# Nanobody substitutions against the UPF0235 protein MB54_01215

The target is the UPF0235 protein MB54_01215 from Actinomycetota.

Target sequence: MSCILEVLVFPRASKNDVRYDHGVIKIRVNEAPVNGRANEAARKELAKALGLKRARVSVLTGTTARTKRFHIEGLNELEALSRLGR

Starting nanobody, numbered sequentially along the chain: QVQLQESGGGLVQAGGSLRLSCAGSGRLSSFYIVAWFRQAPGKEREFVSSISIDDGSTVYRDSVKGRFTIARDNAANAVYLQMNSLKPEDTAVYYCAAYGRSRYGFYWGQGTQVTVSS

This is the structural model for those sequences.
């Protein structure tokens, strides 16, 4: 099973974290939004927060826009959001 | 409601090329993202490449960068994956996925087999 998560990514943050509140997933990363570094950092943080291997989390959007879509293998959306809300 | 059909798979020698195509029963412009995934026997399905329909931006897994190209073919209402310099480790069933503009909607194709012999 798999799902899509829509995530707001905030680069150049003072720390890395993943927050889920009021239906919005926000990821802060201490990487600049260049050369895919922020996207890669966000992918790693999301996989960690979900308890998944990094290979199960893929960034589907290639732009530098803060709103990004991630493909998640191995969880449905309810399971994924449940893990993020712990 | 939307049906996706992959085509272009087959048997090819290492170093060869194949072009996969993903066509839908509806207009591809109604989607936000089209992507290719692949699954080899006994392995998990893995991301290969994606294209954003609105701006044409692309993402590739590192192992295929420079060898594979994803592009939209507006004339054929399709997205294709040009696969060059194929290696035996590229052997897999290739699936396309189309992602709706709503974050909840996406569709899988049935898959097309790619076999690269050494």
């Amino acid at each position: 099973m798999s799902c899509i998560l829509e995530v707001l990514v905030f680069p150049r943050a003072s720390k890395n974290d993943v927050r889920y509140d009021h239906g919005v997933i926000k990821i802060r990363v201490n990487e600049a939004p260049v050369n895919g570094r922020a996207n890669e950092a966000a992918r790693k943080e999301l996989a960690k927060a979900l308890g998944l291997k990094r290979a199960r989390v893929s960034v589907l959007t290639g732009t530098t826009a803060r709103t990004k879509r991630f493909h998640i293998e191995g969880l449905n959306e309810l399971e994924a959001l449940s893990r993020l809300g712990r | 409601q939307v049906q996706l059909q992959e085509s272009g798979g087959g048997l090819v020698q290492a170093g060869g090329s194949l072009r996969l195509s993903c066509a839908g029963s509806g207009r591809l412009s109604s989607f936000y993202i089209v992507a290719w995934f692949r699954q080899a026997p006994g392995k998990e399905r893995e991301f290969v490449s994606s294209i954003s329909i609105d701006d044409g931006s692309t993402v590739y897994r590192d192992s295929v960068k420079g060898r594979f190209t994803i592009a939209r073919d507006n004339a054929a209402n399709a997205v294709y994956l040009q696969m060059n310099s194929l290696k035996p480790e590229d052997t897999a069933v290739y699936y396309c996925a189309a992602y709706g503009r709503s974050r909840y909607g996406f569709y899988w194709g049935q898959g097309t087999q790619v076999t690269v012999s050494s």

All structures and binding effects here are computed predictions, with no experimental measurements behind them.

## Design 1: D55S and R103S

The starting nanobody is the first template. Its D55, in CDR2, grazes target T63, while R103, in CDR3, rests against target E6. The computed result is much weaker binding. No reliable pose emerges, so neither substitution can be singled out.

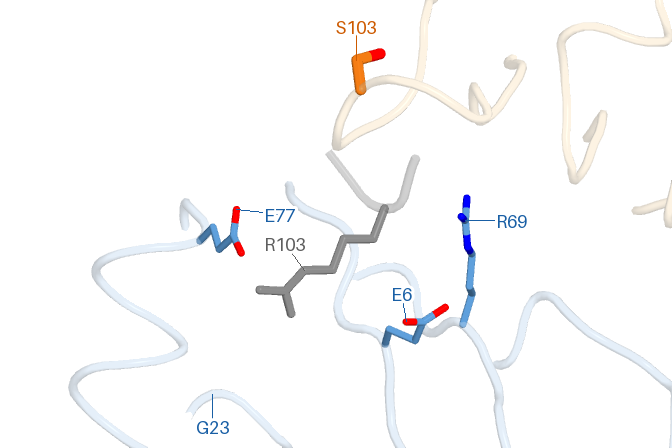
R103S overlaid on the template pose near target E6 and E77, with the old side chain gray, the new one orange and target residues blue. Throughout, dashed lines are the polar contacts of just the one model drawn; the text counts only contacts that most of the models share.

## Design 2: R101T and F106D

In CDR3, the R101 backbone hydrogen-bonds to target R69, and F106 covers target S2, C3, I4 and H71. This pair is predicted to be highly detrimental to binding.

T101 makes no stable contact, the binder's G100 also loses its backbone bond to target R69, and D106 holds only a hydrogen bond to target S2. A carboxylate is probably poor cover for this partly hydrophobic patch, though R101T may contribute.

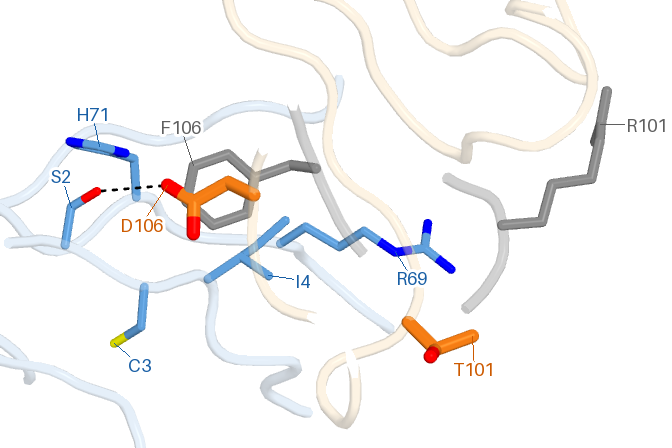
F106D and R101T with target S2, C3, I4, R69 and H71.

## Design 3: V59A

The binder's V59, in CDR2, lies against T61 in a target loop. Per the model, V59A probably impairs recognition.

Alanine only brushes target L60 and T61, and both CDR3 backbone bonds to target R69 disappear. Valine's extra methyl groups likely help seat CDR2 against the loop.

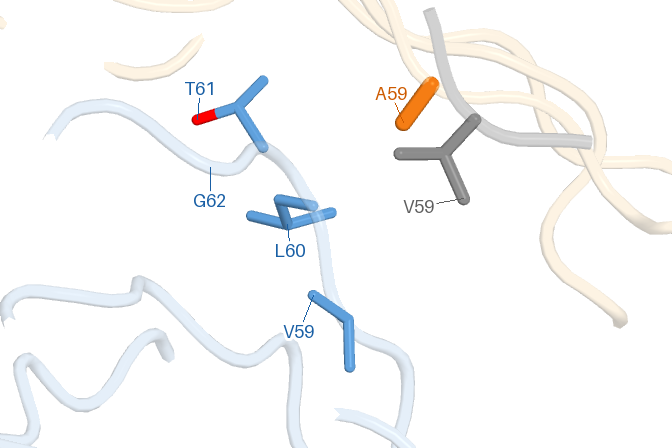
V59A beside target L60, T61 and G62.

## Design 4: G105S and F106L

In CDR3, G105 skims target I4, next to F106 on the S2, C3, I4 and H71 patch. For this variant, predicted affinity holds roughly steady, and the template is kept.

S105 has no lasting contact, L106 reaches only target S2, and both backbone bonds to target R69 go. The contacts don't explain the tolerance, but it suggests that neither those bonds nor a ring at 106 is essential.

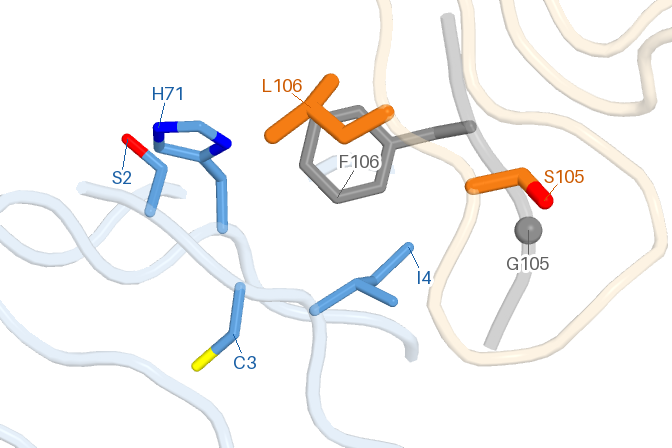
F106L and G105S near target S2, C3, I4 and H71.

## Design 5: Y99W and S102F

CDR3's Y99 sits against target I4 and L60 and hydrogen-bonds to target H71, while S102 just reaches target R69. After these substitutions, modelled affinity is far lower.

The binder has no dependable pose. Tryptophan lacks tyrosine's hydroxyl and both replacements add bulk, so a lost bond or crowding could be responsible.

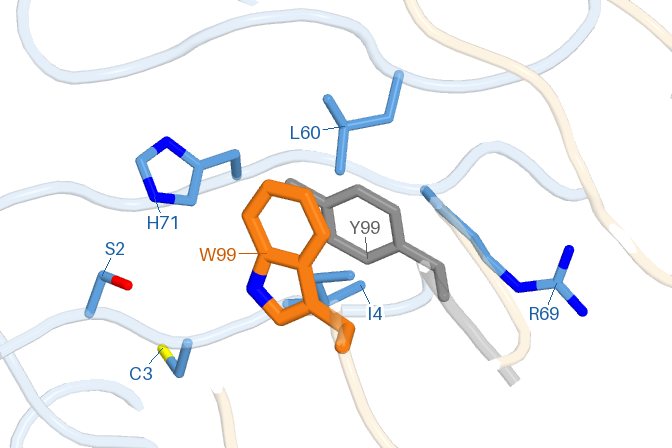
Y99W among target I4, L60, R69 and H71.

## Design 6: I33W and G100M

I33, in CDR1, contacts target L60 and R69, and the G100 backbone in CDR3 bonds to that same arginine. If both substitutions were made, binding would probably be severely compromised.

The model cannot place this variant with confidence. Either large side chain could plausibly obstruct the close approach to target R69.

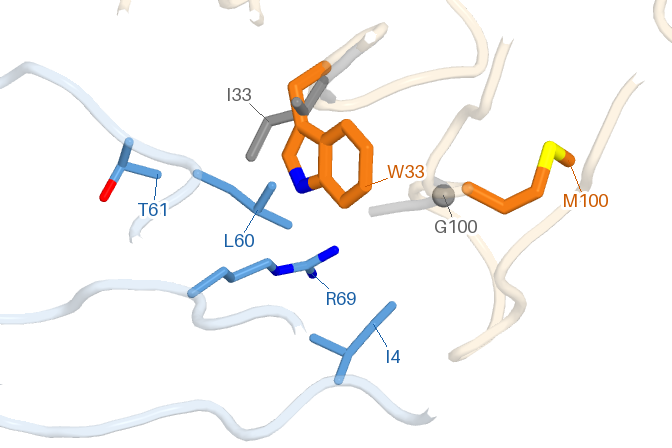
I33W and G100M overlaid on the template pose near target L60, T61 and R69.

## Design 7: R103E

This substitution reverses the charge of the CDR3 arginine lying against target E6. The calculation gives weaker binding.

E103 finds no steady partner. The binder's S50 gains contact with target L60, but Y104 leaves target E77 and the backbone bonds to target R69 are lost. Repulsion from target E6 and E77 may play a part.

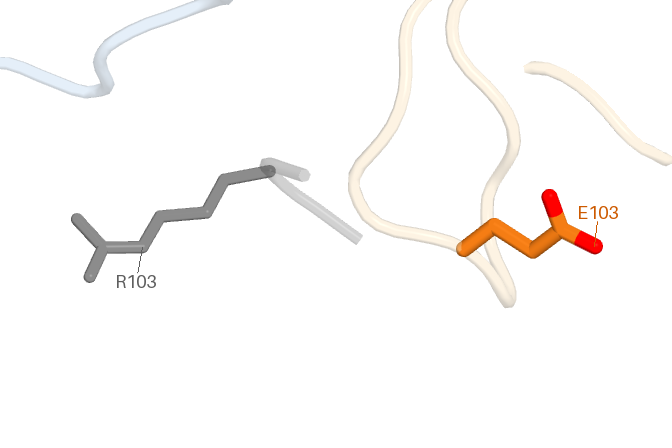
R103E, with the template overlaid on the new pose and no target residue close enough to draw.

## Design 8: R103Y

The same arginine, next to target E6, now becomes an uncharged aromatic residue. Applied to this binder, R103Y is predicted to be strongly detrimental.

Y103 makes no persistent contact, and the backbone bonds to target R69 again vanish. Tyrosine fares worse than glutamate, so charge repulsion cannot be the whole story here. Shape may matter too.

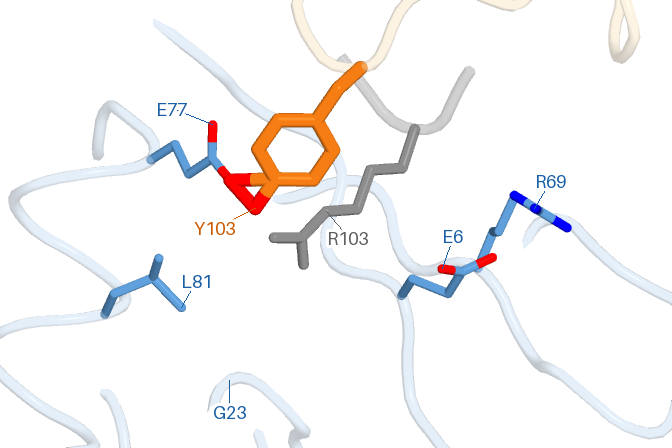
R103Y near target E6, R69, E77 and L81.

## Design 9: Y32L and S50E

Y32, in CDR1, leans on target R69, and S50, in CDR2, hydrogen-bonds to the target's L60 backbone. According to the model, the pair probably impairs recognition severely.

No credible pose results. Losing an aromatic partner for the arginine could hurt, as could pushing a carboxylate against the target loop.

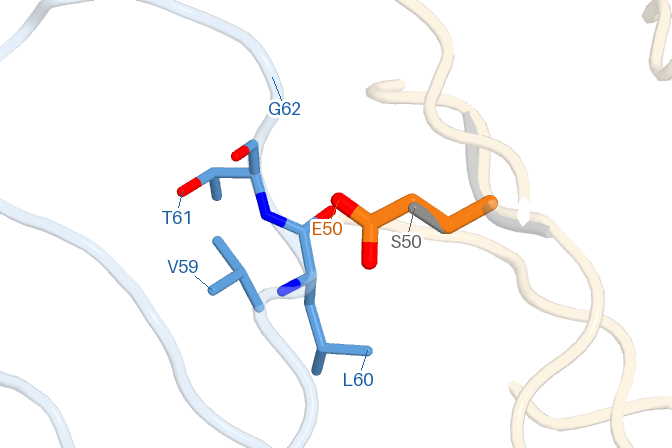
S50E overlaid on the template pose beside target V59, L60, T61 and G62.

## Design 10: I33A and Y104H

CDR1's I33 touches target L60 and R69, while CDR3's Y104 rests on E77 in a target helix. For this variant, predicted affinity improves, and it becomes the template.

A33 only grazes target T61, and H104 is barely in reach of target E77. The binder's S50 now nestles against target L60 in place of F47, and the backbone bonds to target R69 are absent. Less bulk may let the surfaces settle differently, but neither substitution is tested alone.

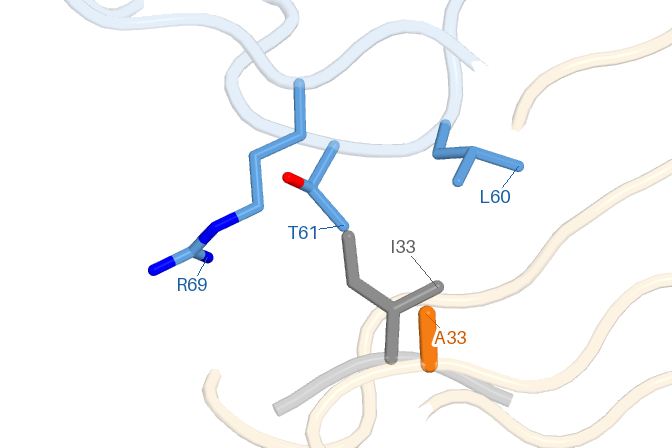
I33A near target L60, T61 and R69.

## Design 11: A33V

The new A33, which lightly touches target T61, gains two methyl groups. After A33V, computed affinity is much lower, so alanine stays.

V33 presses on target T61, and contact with target L60 passes from the binder's S50 back to F47. This reversal suggests that a branched side chain at 33 props the binder in a less favorable position.

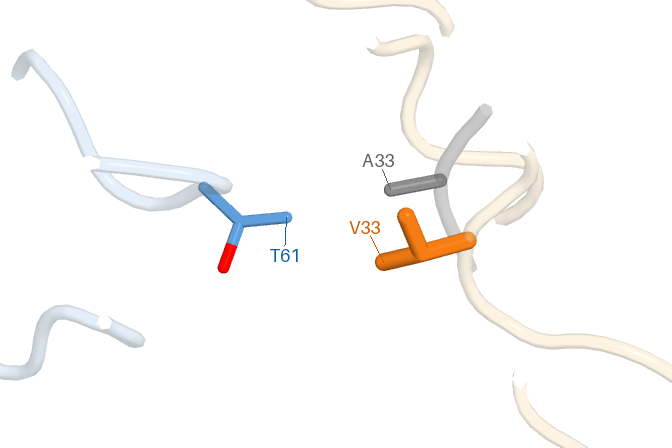
A33V beside target T61.

## Design 12: S52L and F106Y

S52, in CDR2, brushes target T61, and F106 still covers target S2, C3, I4 and H71. With both substitutions, binding would probably be badly compromised.

No trustworthy pose is found. An added hydroxyl at 106 or a branched side chain at 52 might fit poorly, but their effects cannot be separated.

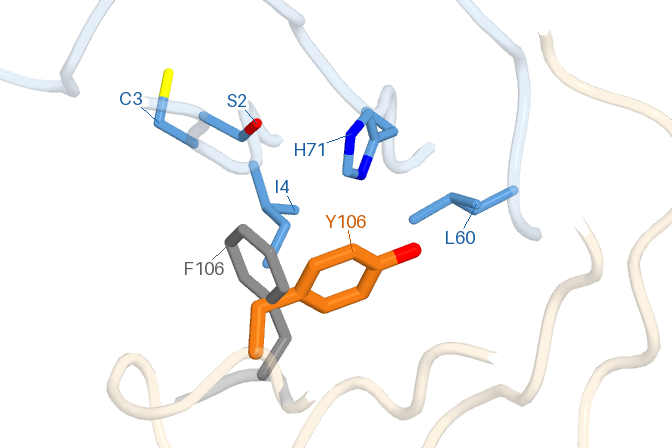
F106Y overlaid on the template pose near target S2, C3, I4 and H71.

## Design 13: R103I and F106M

In the current template, R103 forms a salt bridge with target E77, and F106 occupies its usual patch around target I4. Tighter binding is computed for this pair, which is carried forward as the template.

I103 has no consistent contact, while M106 preserves the packing on target S2, C3, I4 and H71. Flexible, nonpolar methionine may mold well to that surface. The contacts don't reveal which substitution helps, but the salt bridge appears dispensable in this combination.

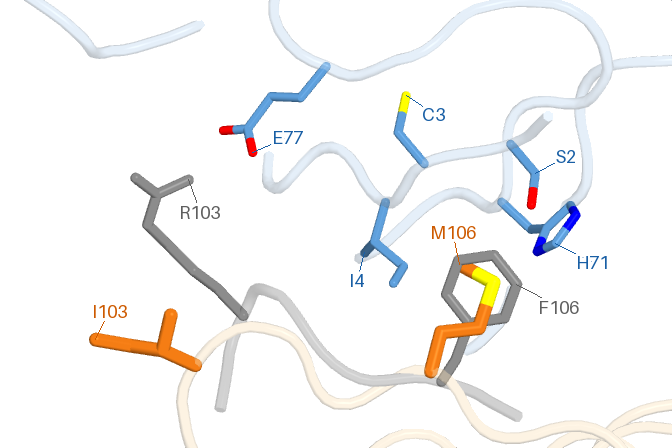
F106M and R103I with target S2, C3, I4, H71 and E77.

## Design 14: S50P and S52A

In CDR2, S50 hydrogen-bonds to the target's L60 backbone, and S52 now sits against target T61. These substitutions are predicted to be detrimental to binding.

P50 and the framework's F47 both contact target L60, and A52 stays on target T61. Proline cannot donate the hydrogen bond and may distort its own strand, though S52A could share the blame.

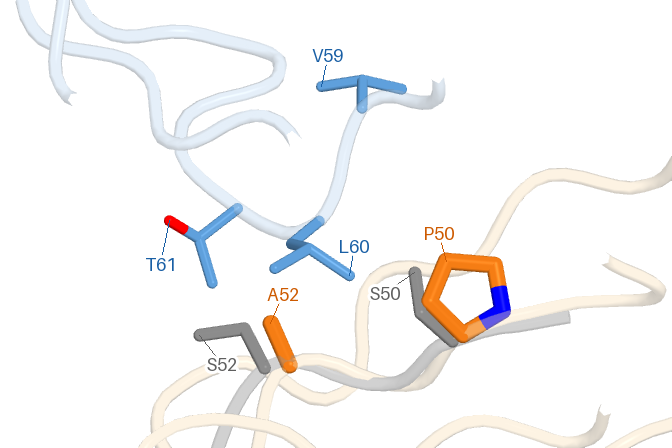
S50P and S52A beside target V59, L60 and T61.

## Design 15: D55S and Y99G

D55 has no regular target contact in this template, whereas Y99 packs against target I4, L60 and H71 and hydrogen-bonds to the histidine. Per the model, recognition is probably greatly impaired.

Neither new residue engages the target, and the binder's M106 trades target S2 and C3 for L60. The cavity left by the tyrosine is the likelier cause, although D55S is never tested alone.

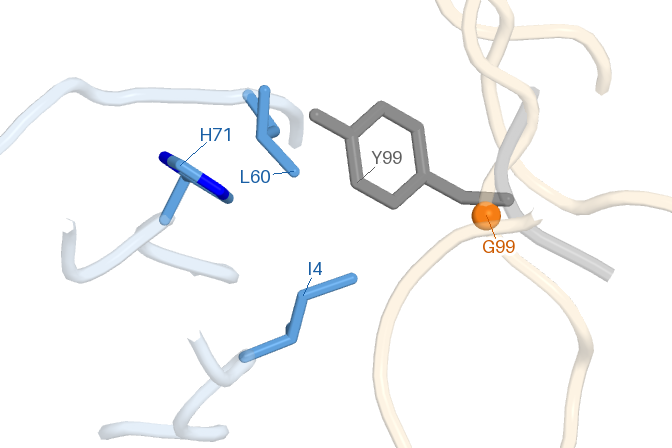
Y99G near target I4, L60 and H71.

## Design 16: S52Y

This substitution enlarges the CDR2 serine resting on target T61. For the S52Y variant, modelled affinity improves, making it the template.

Y52 spans target T61 and G62, the binder's Y32 gains a hydrogen bond to target T61, and G100 and R101 recover their backbone bonds to target R69. S50 loses its bond to target L60, and Y99 its packing on target H71. The flat ring likely suits the exposed backbone around the target's glycine.

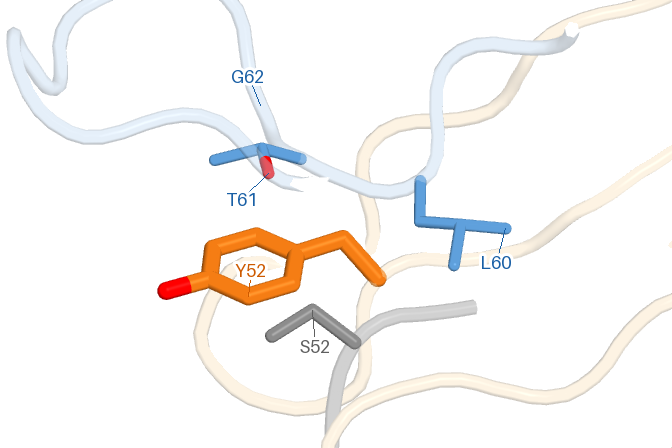
S52Y against target L60, T61 and G62.

## Design 17: S102G

S102, in CDR3, makes only glancing contact with target R69. After S102G, predicted affinity is far lower, so the serine stays.

G102 has no steady contact, Y32 loses its bond to target T61, and both backbone bonds to target R69 break. Glycine probably loosens a loop that serine helps hold in shape.

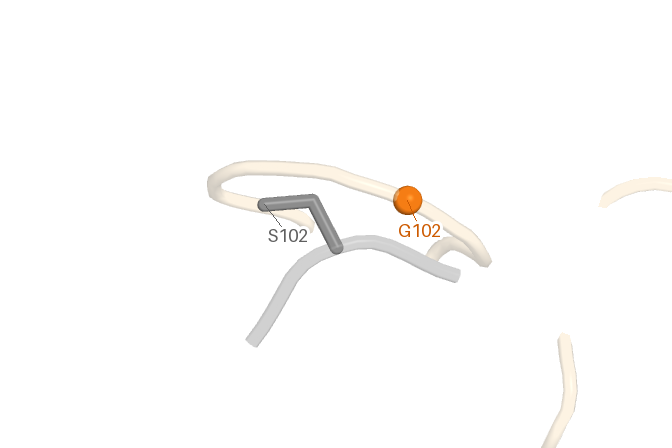
S102G, with no target residue close enough to draw.

## What this target wants from a binder

The best design is design 16, which carries I33A, S52Y, R103I, Y104H and F106M. It is predicted to bind far better than the starting nanobody, with a confidently modelled interface.

Final sequence: QVQLQESGGGLVQAGGSLRLSCAGSGRLSSFYAVAWFRQAPGKEREFVSSIYIDDGSTVYRDSVKGRFTIARDNAANAVYLQMNSLKPEDTAVYYCAAYGRSIHGMYWGQGTQVTVSS

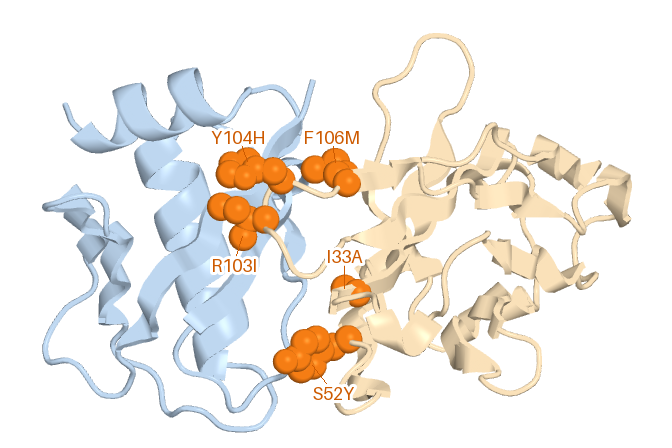
The final complex, with the target pale blue, the binder pale orange and the substituted side chains as orange spheres.

Over the target's strands, the predictions favor tyrosine at binder position 99, covering target I4 and L60 and bonding to H71, and a nonpolar residue such as methionine at 106. The G100 and R101 backbones hold target R69, apparently supported by S102. In the final model, I103 contacts target I4, E6 and R69, and H104 hydrogen-bonds to target E77, though each was introduced with another substitution.

At the target's L60 to G62 loop, the predictions favor a small residue at binder position 33, tyrosine at 52 and valine over alanine at 59. The binder's Y32 bonds to target T61, and S50 now bonds to the target's V59 backbone.

The framework contacts were never varied: binder E44 and R45 form salt bridges with target R56 and E73, F37 and W108 lie against target H71, and F47 rests on target S58.

The single substitutions predicted to hurt are valine at 33, alanine at 59, glycine at 102, and glutamate or tyrosine at 103. Replacing Y99, adding bulk at 100, or putting glutamate or proline at 50 or a polar residue at 106 also looks unfavorable, but that evidence comes only from pairs.